Client: An exposed phenylalanine marks this site on a cold shock domain-containing protein from Pseudomonas, and I have a nanobody designed against it.
Target: MVTGTVIFFNGESGLIRPEAGGDDISVSGTEIQGPGDKVLTEGQRVSYEPVLDPISKTLVATKVTPI
Starting nanobody: QVQLVETGGGLVQTGGSLRLSCKASGRTDSIYVLGWFRQAPGKERDFVAKISVDNGRITYADSVKGRFTISRDNASNMVYLLMNNLKPEDTAVYYCAAIAAIGTTPYGTIFYWYWGQGTQVTVSS

Structure prediction before any mutation:
């Protein structure tokens, strides 16, 4: 489990800044877990699982849970 | 891909004003956030100001609130930073930055940061 802070979210997708450092990581609203709206707010702290997307060759956040 | 080019840096006296400009080119329709960061000698790059393209929301670092103003001209793909009441501690290389979409995956839109080359601002006492 890795944690980070939402630095940008456009209503459908955004970026998370990892607490441990490293590059910011993309997140989709479809990966947000739990009840309620599938949106994140700037400054919101989340946990997530980073996964390498083989098509784009980039890390993306999955199983994103507000904490 | 997105290219960012800063202009407008220079030497200014304490209390003075300076306006930085940044021209965005390339896939500018993919830009979601435009902003400014700065890096003083021996320090890490710090956030200064940003503006969200879709809703116009503006955020400033506390150290520049009330003195700096970010603005954007959508028609020209320009973003500006008006710096008033400059202080010696504002001396830094100022970078234009953008968050842009580079594509989509089954996991959603992938965003990257793009950076300009930087422009030096020096505030003398």
């Amino acid at each position: 489990m890795v944690t980070g802070t939402v630095i940008f979210f456009n209503g459908e997708s955004g970026l998370i800044r990892p607490e441990a450092g490293g590059d910011d990581i993309s997140v989709s609203g479809t990966e947000i877990q739990g009840p309620g709206d599938k949106v994140l707010t700037e400054g919101q702290r989340v946990s997530y699982e980073p996964v390498l997307d083989p098509i784009s060759k980039t890390l993306v956040a999955t199983k994103v849970t507000p904490i | 891909q997105v290219q960012l080019v800063e202009t407008g840096g220079g030497l200014v006296q304490t209390g003075g004003s300076l306006r930085l400009s940044c021209k965005a080119s390339g896939r500018t329709d993919s830009i979601y956030v435009l902003g400014w960061f700065r890096q003083a000698p021996g320090k890490e790059r710090d956030f200064v100001a940003k503006i969200s393209v879709d809703n116009g929301r503006i955020t400033y670092a506390d150290s520049v609130k009330g003195r700096f103003t970010i603005s954007r001209d959508n028609a020209s793909n320009m973003v500006y930073l008006l710096m008033n009441n400059l202080k010696p501690e504002d001396t830094a290389v100022y970078y234009c930055a953008a968050i842009a979409a580079i594509g989509t995956t089954p996991y959603g839109t992938i965003f990257y940061w793009y950076w300009g080359q930087g422009t030096q601002v020096t505030v003398s006492s």

Consultant: That is target F8, with both chains numbered sequentially rather than by an antibody scheme. Binder Y32 and V33 in CDR1 meet it, as do I99 and F111 in CDR3, while K50 in CDR2 forms a salt bridge with target E42. All structures and binding effects here come from computation, not experiment.

Client: What do the binder substitutions Y32→A, Y107→H and I110→V do together?

Consultant: Predicted binding is essentially unchanged, so the starting design remains the baseline. The original residues touch target F8 and N10, V60 and T62, and T58, respectively. The candidate has no reliable pose to show how the smaller side chains sit.

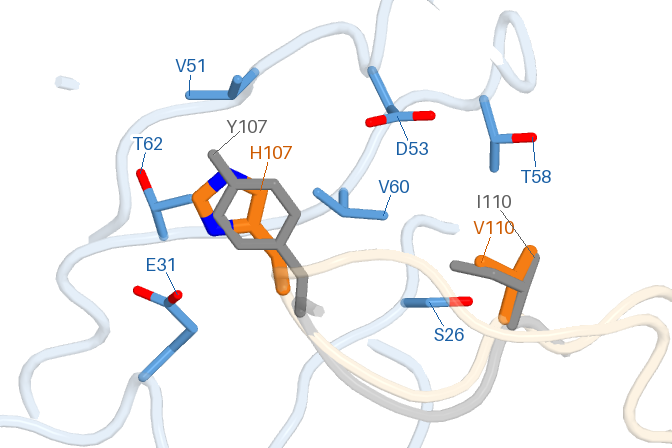
Y107→H and I110→V near target T58, V60 and T62, with old side chains gray, new ones orange and target residues blue. Dashes in these pictures mark polar contacts in a single prediction; the text counts only contacts that most of the models share.

Client: And D29→E in CDR1?

Consultant: Predicted affinity stays about level. Neither acidic side chain makes lasting contact with the target, so the extra length probably matters little.

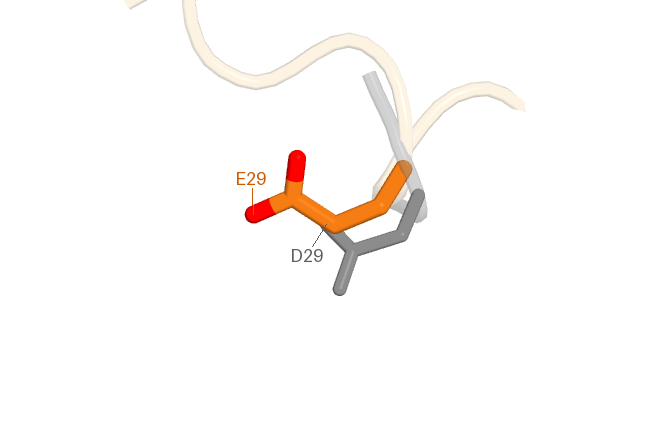
D29→E, with no target residue near enough to draw.

Client: What about F111→M?

Consultant: Predicted binding is about the same. Methionine, also hydrophobic, covers target F8, S13, G14 and L15 as phenylalanine does, and keeps the backbone hydrogen bond to S26. The ring appears dispensable, but the baseline stands.

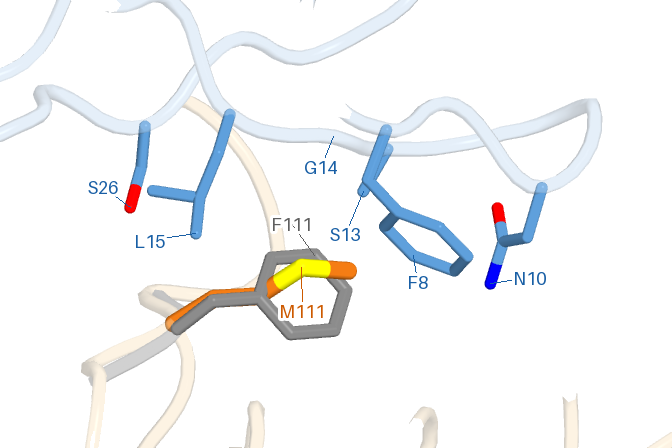
F111→M beside target F8, S13, G14, L15 and S26.

Client: Suppose I combine I99→L, T105→V and G108→I in CDR3?

Consultant: That is expected to hurt. In the baseline, I99 rests on target F8 and L15, T105 meets D53, and G108 grazes S13 and S28. Replacing glycine might crowd the loop, but the new pose is uncertain and no single substitution can be blamed.

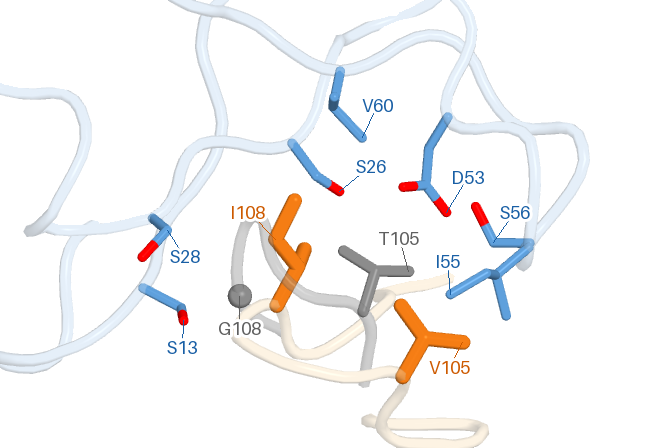
T105→V and G108→I near target S13, S28 and D53.

Client: How does Y107→R fare?

Consultant: Predicted affinity hardly moves, and tyrosine stays. Its ring lies against target V60 and T62. Without a dependable pose, I cannot say what the charged arginine does instead.

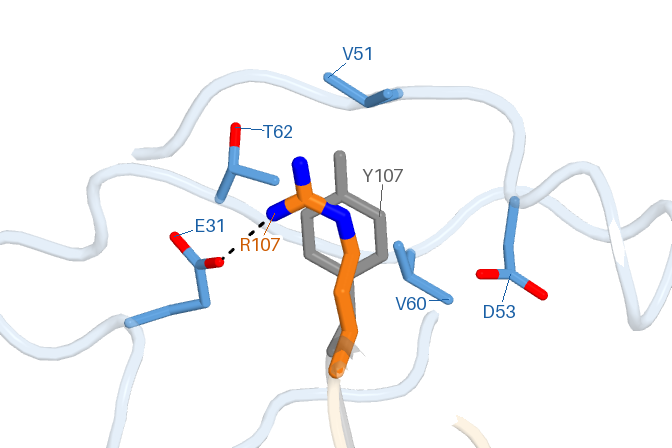
Y107→R near target E31, V60 and T62.

Client: And I110→Y?

Consultant: Predicted binding is reduced. Isoleucine sits against target T58, while the tyrosine candidate cannot be placed with confidence. Since the earlier combination tolerates valine here, a large ring may simply lack room.

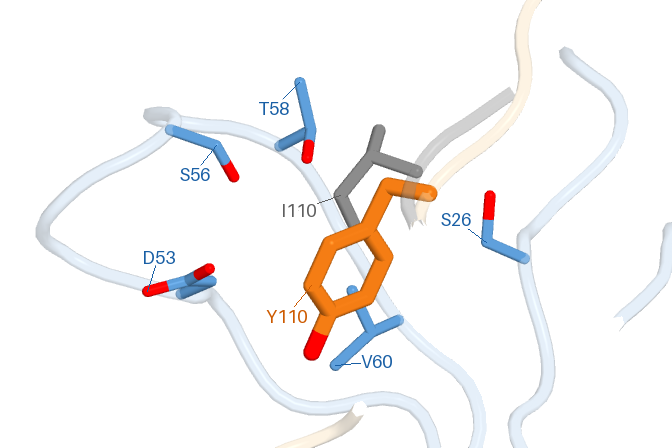
I110→Y near target S26, T58 and V60.

Client: What happens with F111→S?

Consultant: Predicted affinity is higher, and this becomes the baseline. Serine gives up the ring's hydrophobic packing but keeps the backbone bond to target S26 and adds side-chain and backbone hydrogen bonds to S13. Nearby, binder T109 gains hydrogen bonds to target E12 and S13. A small polar residue probably lets CDR3 settle against this polar edge, which bulky methionine does not achieve.

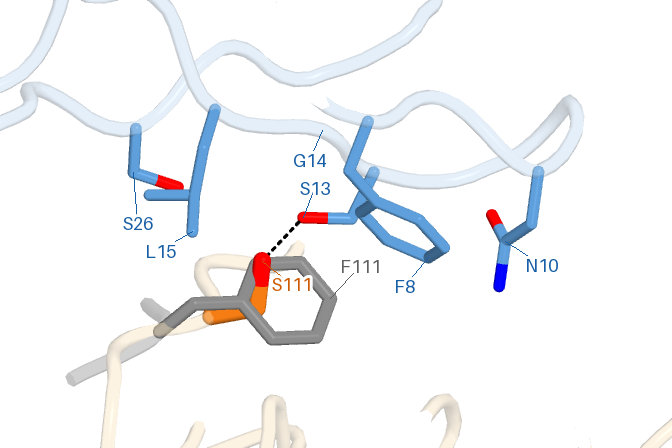
F111→S beside target F8, S13, L15 and S26.

Client: What of Y32→F, T105→D and Y112→I together?

Consultant: Predicted affinity is much lower, so none is kept. Beforehand, Y32 touches target F8, T105 brushes D53 and S56, and Y112 leans on T58. An aspartate near D53 could be repelled, but that is a guess, given three substitutions and no trustworthy pose.

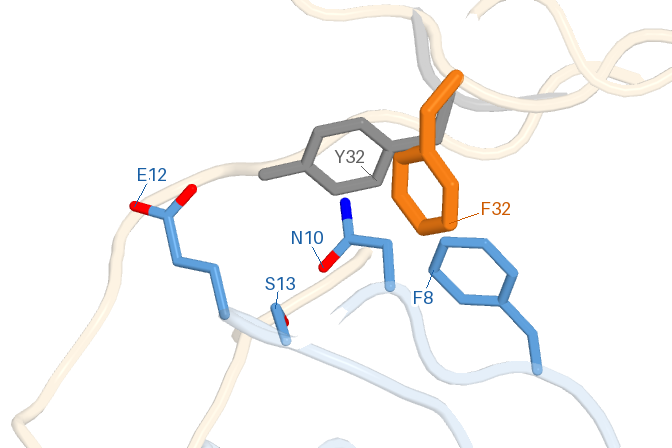
Y32→F near target F8 and N10, with the candidate overlaid on the earlier design's pose.

Client: And T109→I?

Consultant: Predicted binding is effectively unchanged, so threonine remains. Isoleucine loses the hydroxyl's hydrogen bond to target E12, yet still lies against E12 and S13 and keeps the backbone bond to S13. That side-chain bond seems optional.

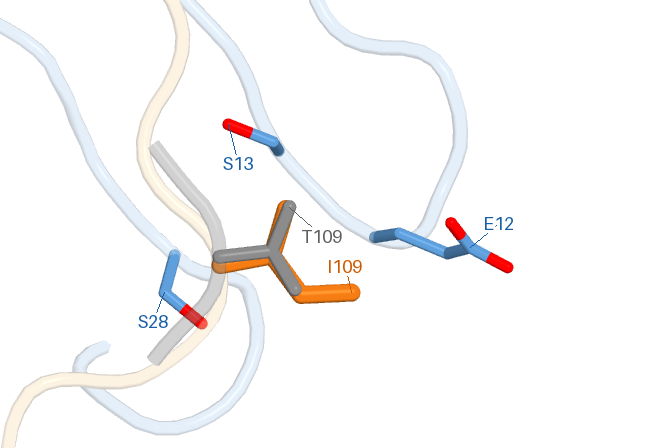
T109→I beside target E12, S13 and S28.

Client: How about T104→R, T105→S and P106→R?

Consultant: Predicted binding is improved, and all three enter the baseline. R104 skims target D53, I55 and S56, where threonine has no lasting contact, and S105 sits more firmly against D53. R106 lies on P54 and I55 and makes a backbone hydrogen bond to D53, which proline, lacking an amide hydrogen, could not donate. Binder Y107 also gains a backbone bond to target S28, although T109 loses its hold on S13. This candidate alone cannot apportion the credit.

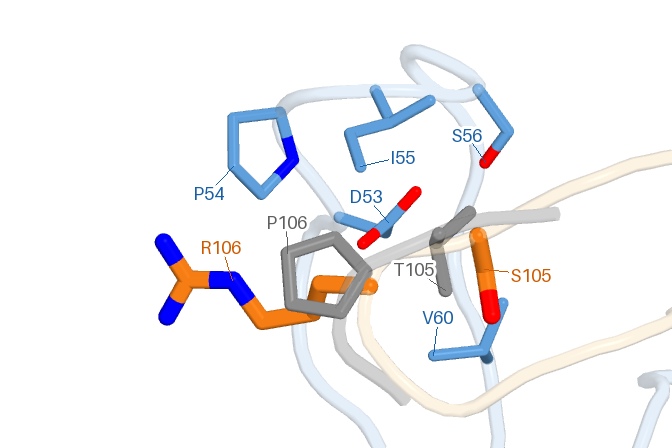
T105→S and P106→R near target D53, P54 and I55.

Client: What does reversing the charge with R106→E do?

Consultant: Predicted affinity is about the same, and arginine stays. Glutamate loses the contacts with target P54 and I55 and brings a like charge near D53, but the backbone bond to D53 survives. The backbone therefore seems more important here than the charge.

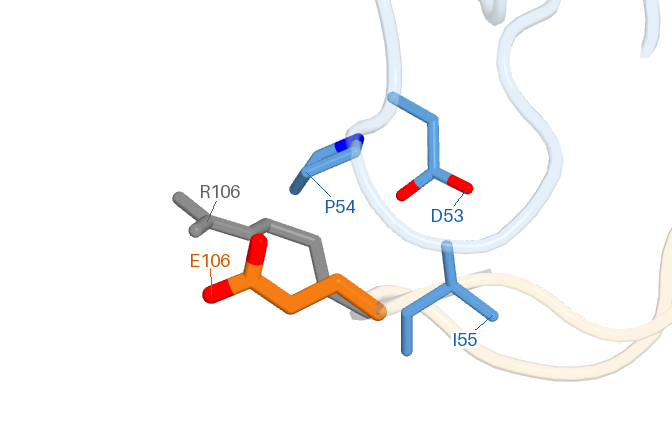
R106→E beside target D53, P54 and I55.

Client: And Y32→N?

Consultant: Predicted binding holds steady, leaving the baseline as it is. Tyrosine rests against target F8 and N10. Asparagine still reaches F8 and hydrogen-bonds to N10, perhaps making up for the missing ring.

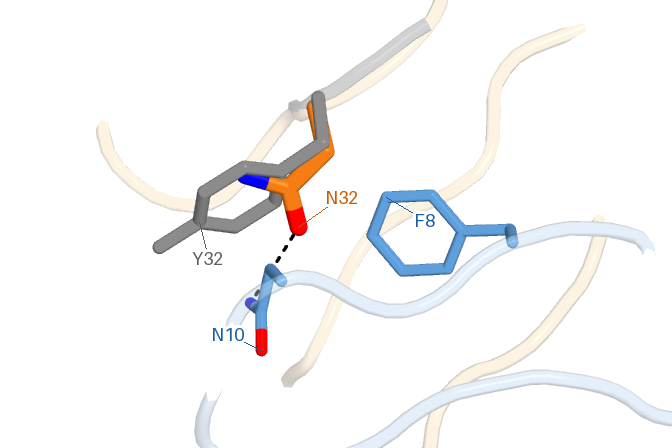
Y32→N beside target F8 and N10.

Client: What does Y107→R do on this baseline?

Consultant: Here it is expected to hurt. Arginine keeps the backbone bonds to target S28 and T30 and adds a salt bridge with E31, but loses tyrosine's contact with V60. An exposed salt bridge may not repay that lost packing. The same substitution is neutral in the starting design, so the cost apparently depends on how the surrounding loop sits.

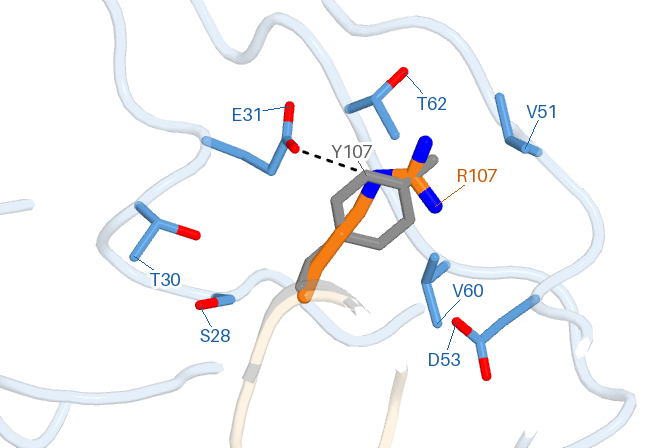
Y107→R among target S28, T30, E31, V60 and T62.

Client: What about Y112→G?

Consultant: Predicted affinity is much higher, making this the baseline. Tyrosine only grazes target S56 and T58, and glycine only grazes L15. Binder T109 regains contact with target S13, while binder Y32 loses N10 and binder R57 loses a salt bridge with E42. These contacts do not explain so large a gain. Possibly glycine's flexibility or lack of bulk lets CDR3 adopt a better shape.

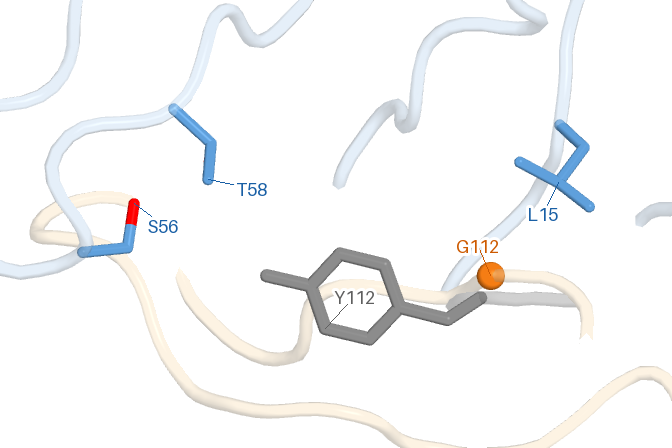
Y112→G near target L15, S56 and T58.

Client: And Y32→L?

Consultant: Predicted binding is reduced, so tyrosine is retained. Both residues touch target F8, and the contacts do not account for the difference. With asparagine tolerated on an earlier baseline, I would not conclude that a ring is required.

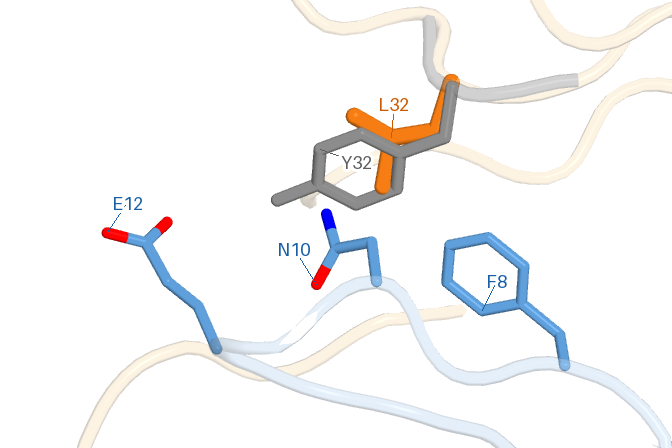
Y32→L near target F8, N10 and E12.

Client: What if I restore threonine with S105→T?

Consultant: Predicted affinity is lower, and serine stays. Both meet target D53, but with threonine, binder R106 loses its backbone bond to D53. Other contacts shift too, with binder I110 moving from target V60 to T58 and binder S111 leaving L15. The extra methyl group probably nudges the loop out of position.

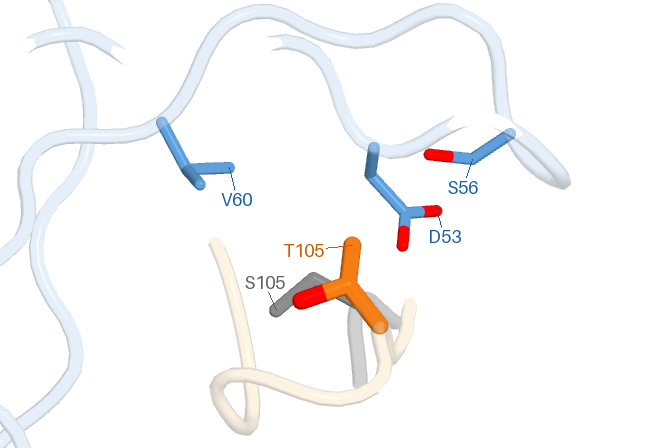
S105→T beside target D53, S56 and V60.

Client: And I99→N?

Consultant: Predicted binding is sharply reduced, and the substitution is dropped. Isoleucine packs against target F8 and L15, a hydrophobic patch that a polar amide would probably cover poorly. The candidate has no reliable pose to confirm this.

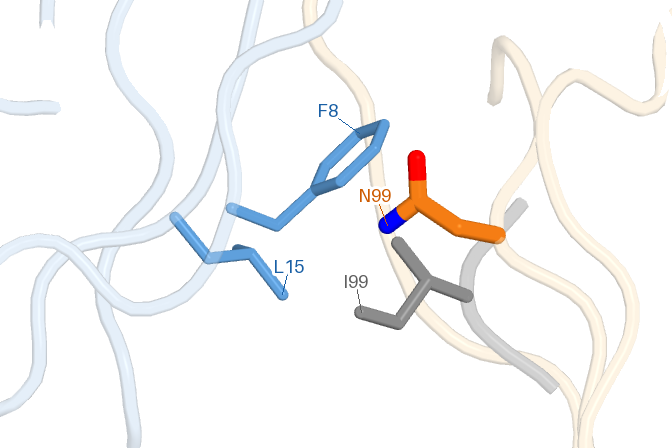
I99→N near target F8 and L15.

Client: Which design comes out best overall?

Consultant: The one carrying T104→R, T105→S, P106→R, F111→S and Y112→G. Its predicted binding is greatly improved over the start, and its interface is modelled with confidence.
Final nanobody: QVQLVETGGGLVQTGGSLRLSCKASGRTDSIYVLGWFRQAPGKERDFVAKISVDNGRITYADSVKGRFTISRDNASNMVYLLMNNLKPEDTAVYYCAAIAAIGRSRYGTISGWYWGQGTQVTVSS

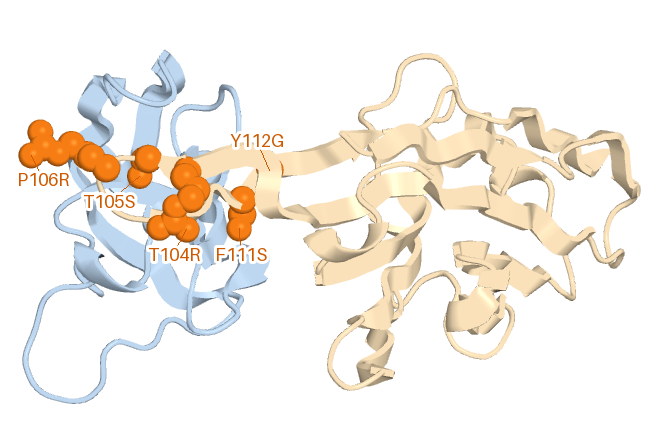
The final complex, with the target pale blue, the binder pale orange and side chains that differ from the start as orange spheres.

Client: So what does this target want from a binder?

Consultant: The predictions favor hydrophobic cover for target F8 and L15, especially from binder I99, with Y32 and V33 also on F8. Binder W113 lies against target I7 and L15 and hydrogen-bonds to D24, and K50 pairs with E42, though V33, K50 and W113 are untested by substitution.

Around that patch, they favor a CDR3 that makes backbone hydrogen bonds: binder 106 to target D53, 107 to S28 and T30, 109 to S13, and 111 to S13 and S26. Small residues suit this loop, namely serine at 105 and 111 and glycine at 112, while tyrosine at 107 covers target V60. The side chains at 106 and 109 appear more forgiving.

The predictions argue against asparagine at 99, a bulky ring at 110, leucine at 32 and threonine at 105. In the final loop, they also suggest keeping the packing of Y107 rather than trading it for a salt bridge.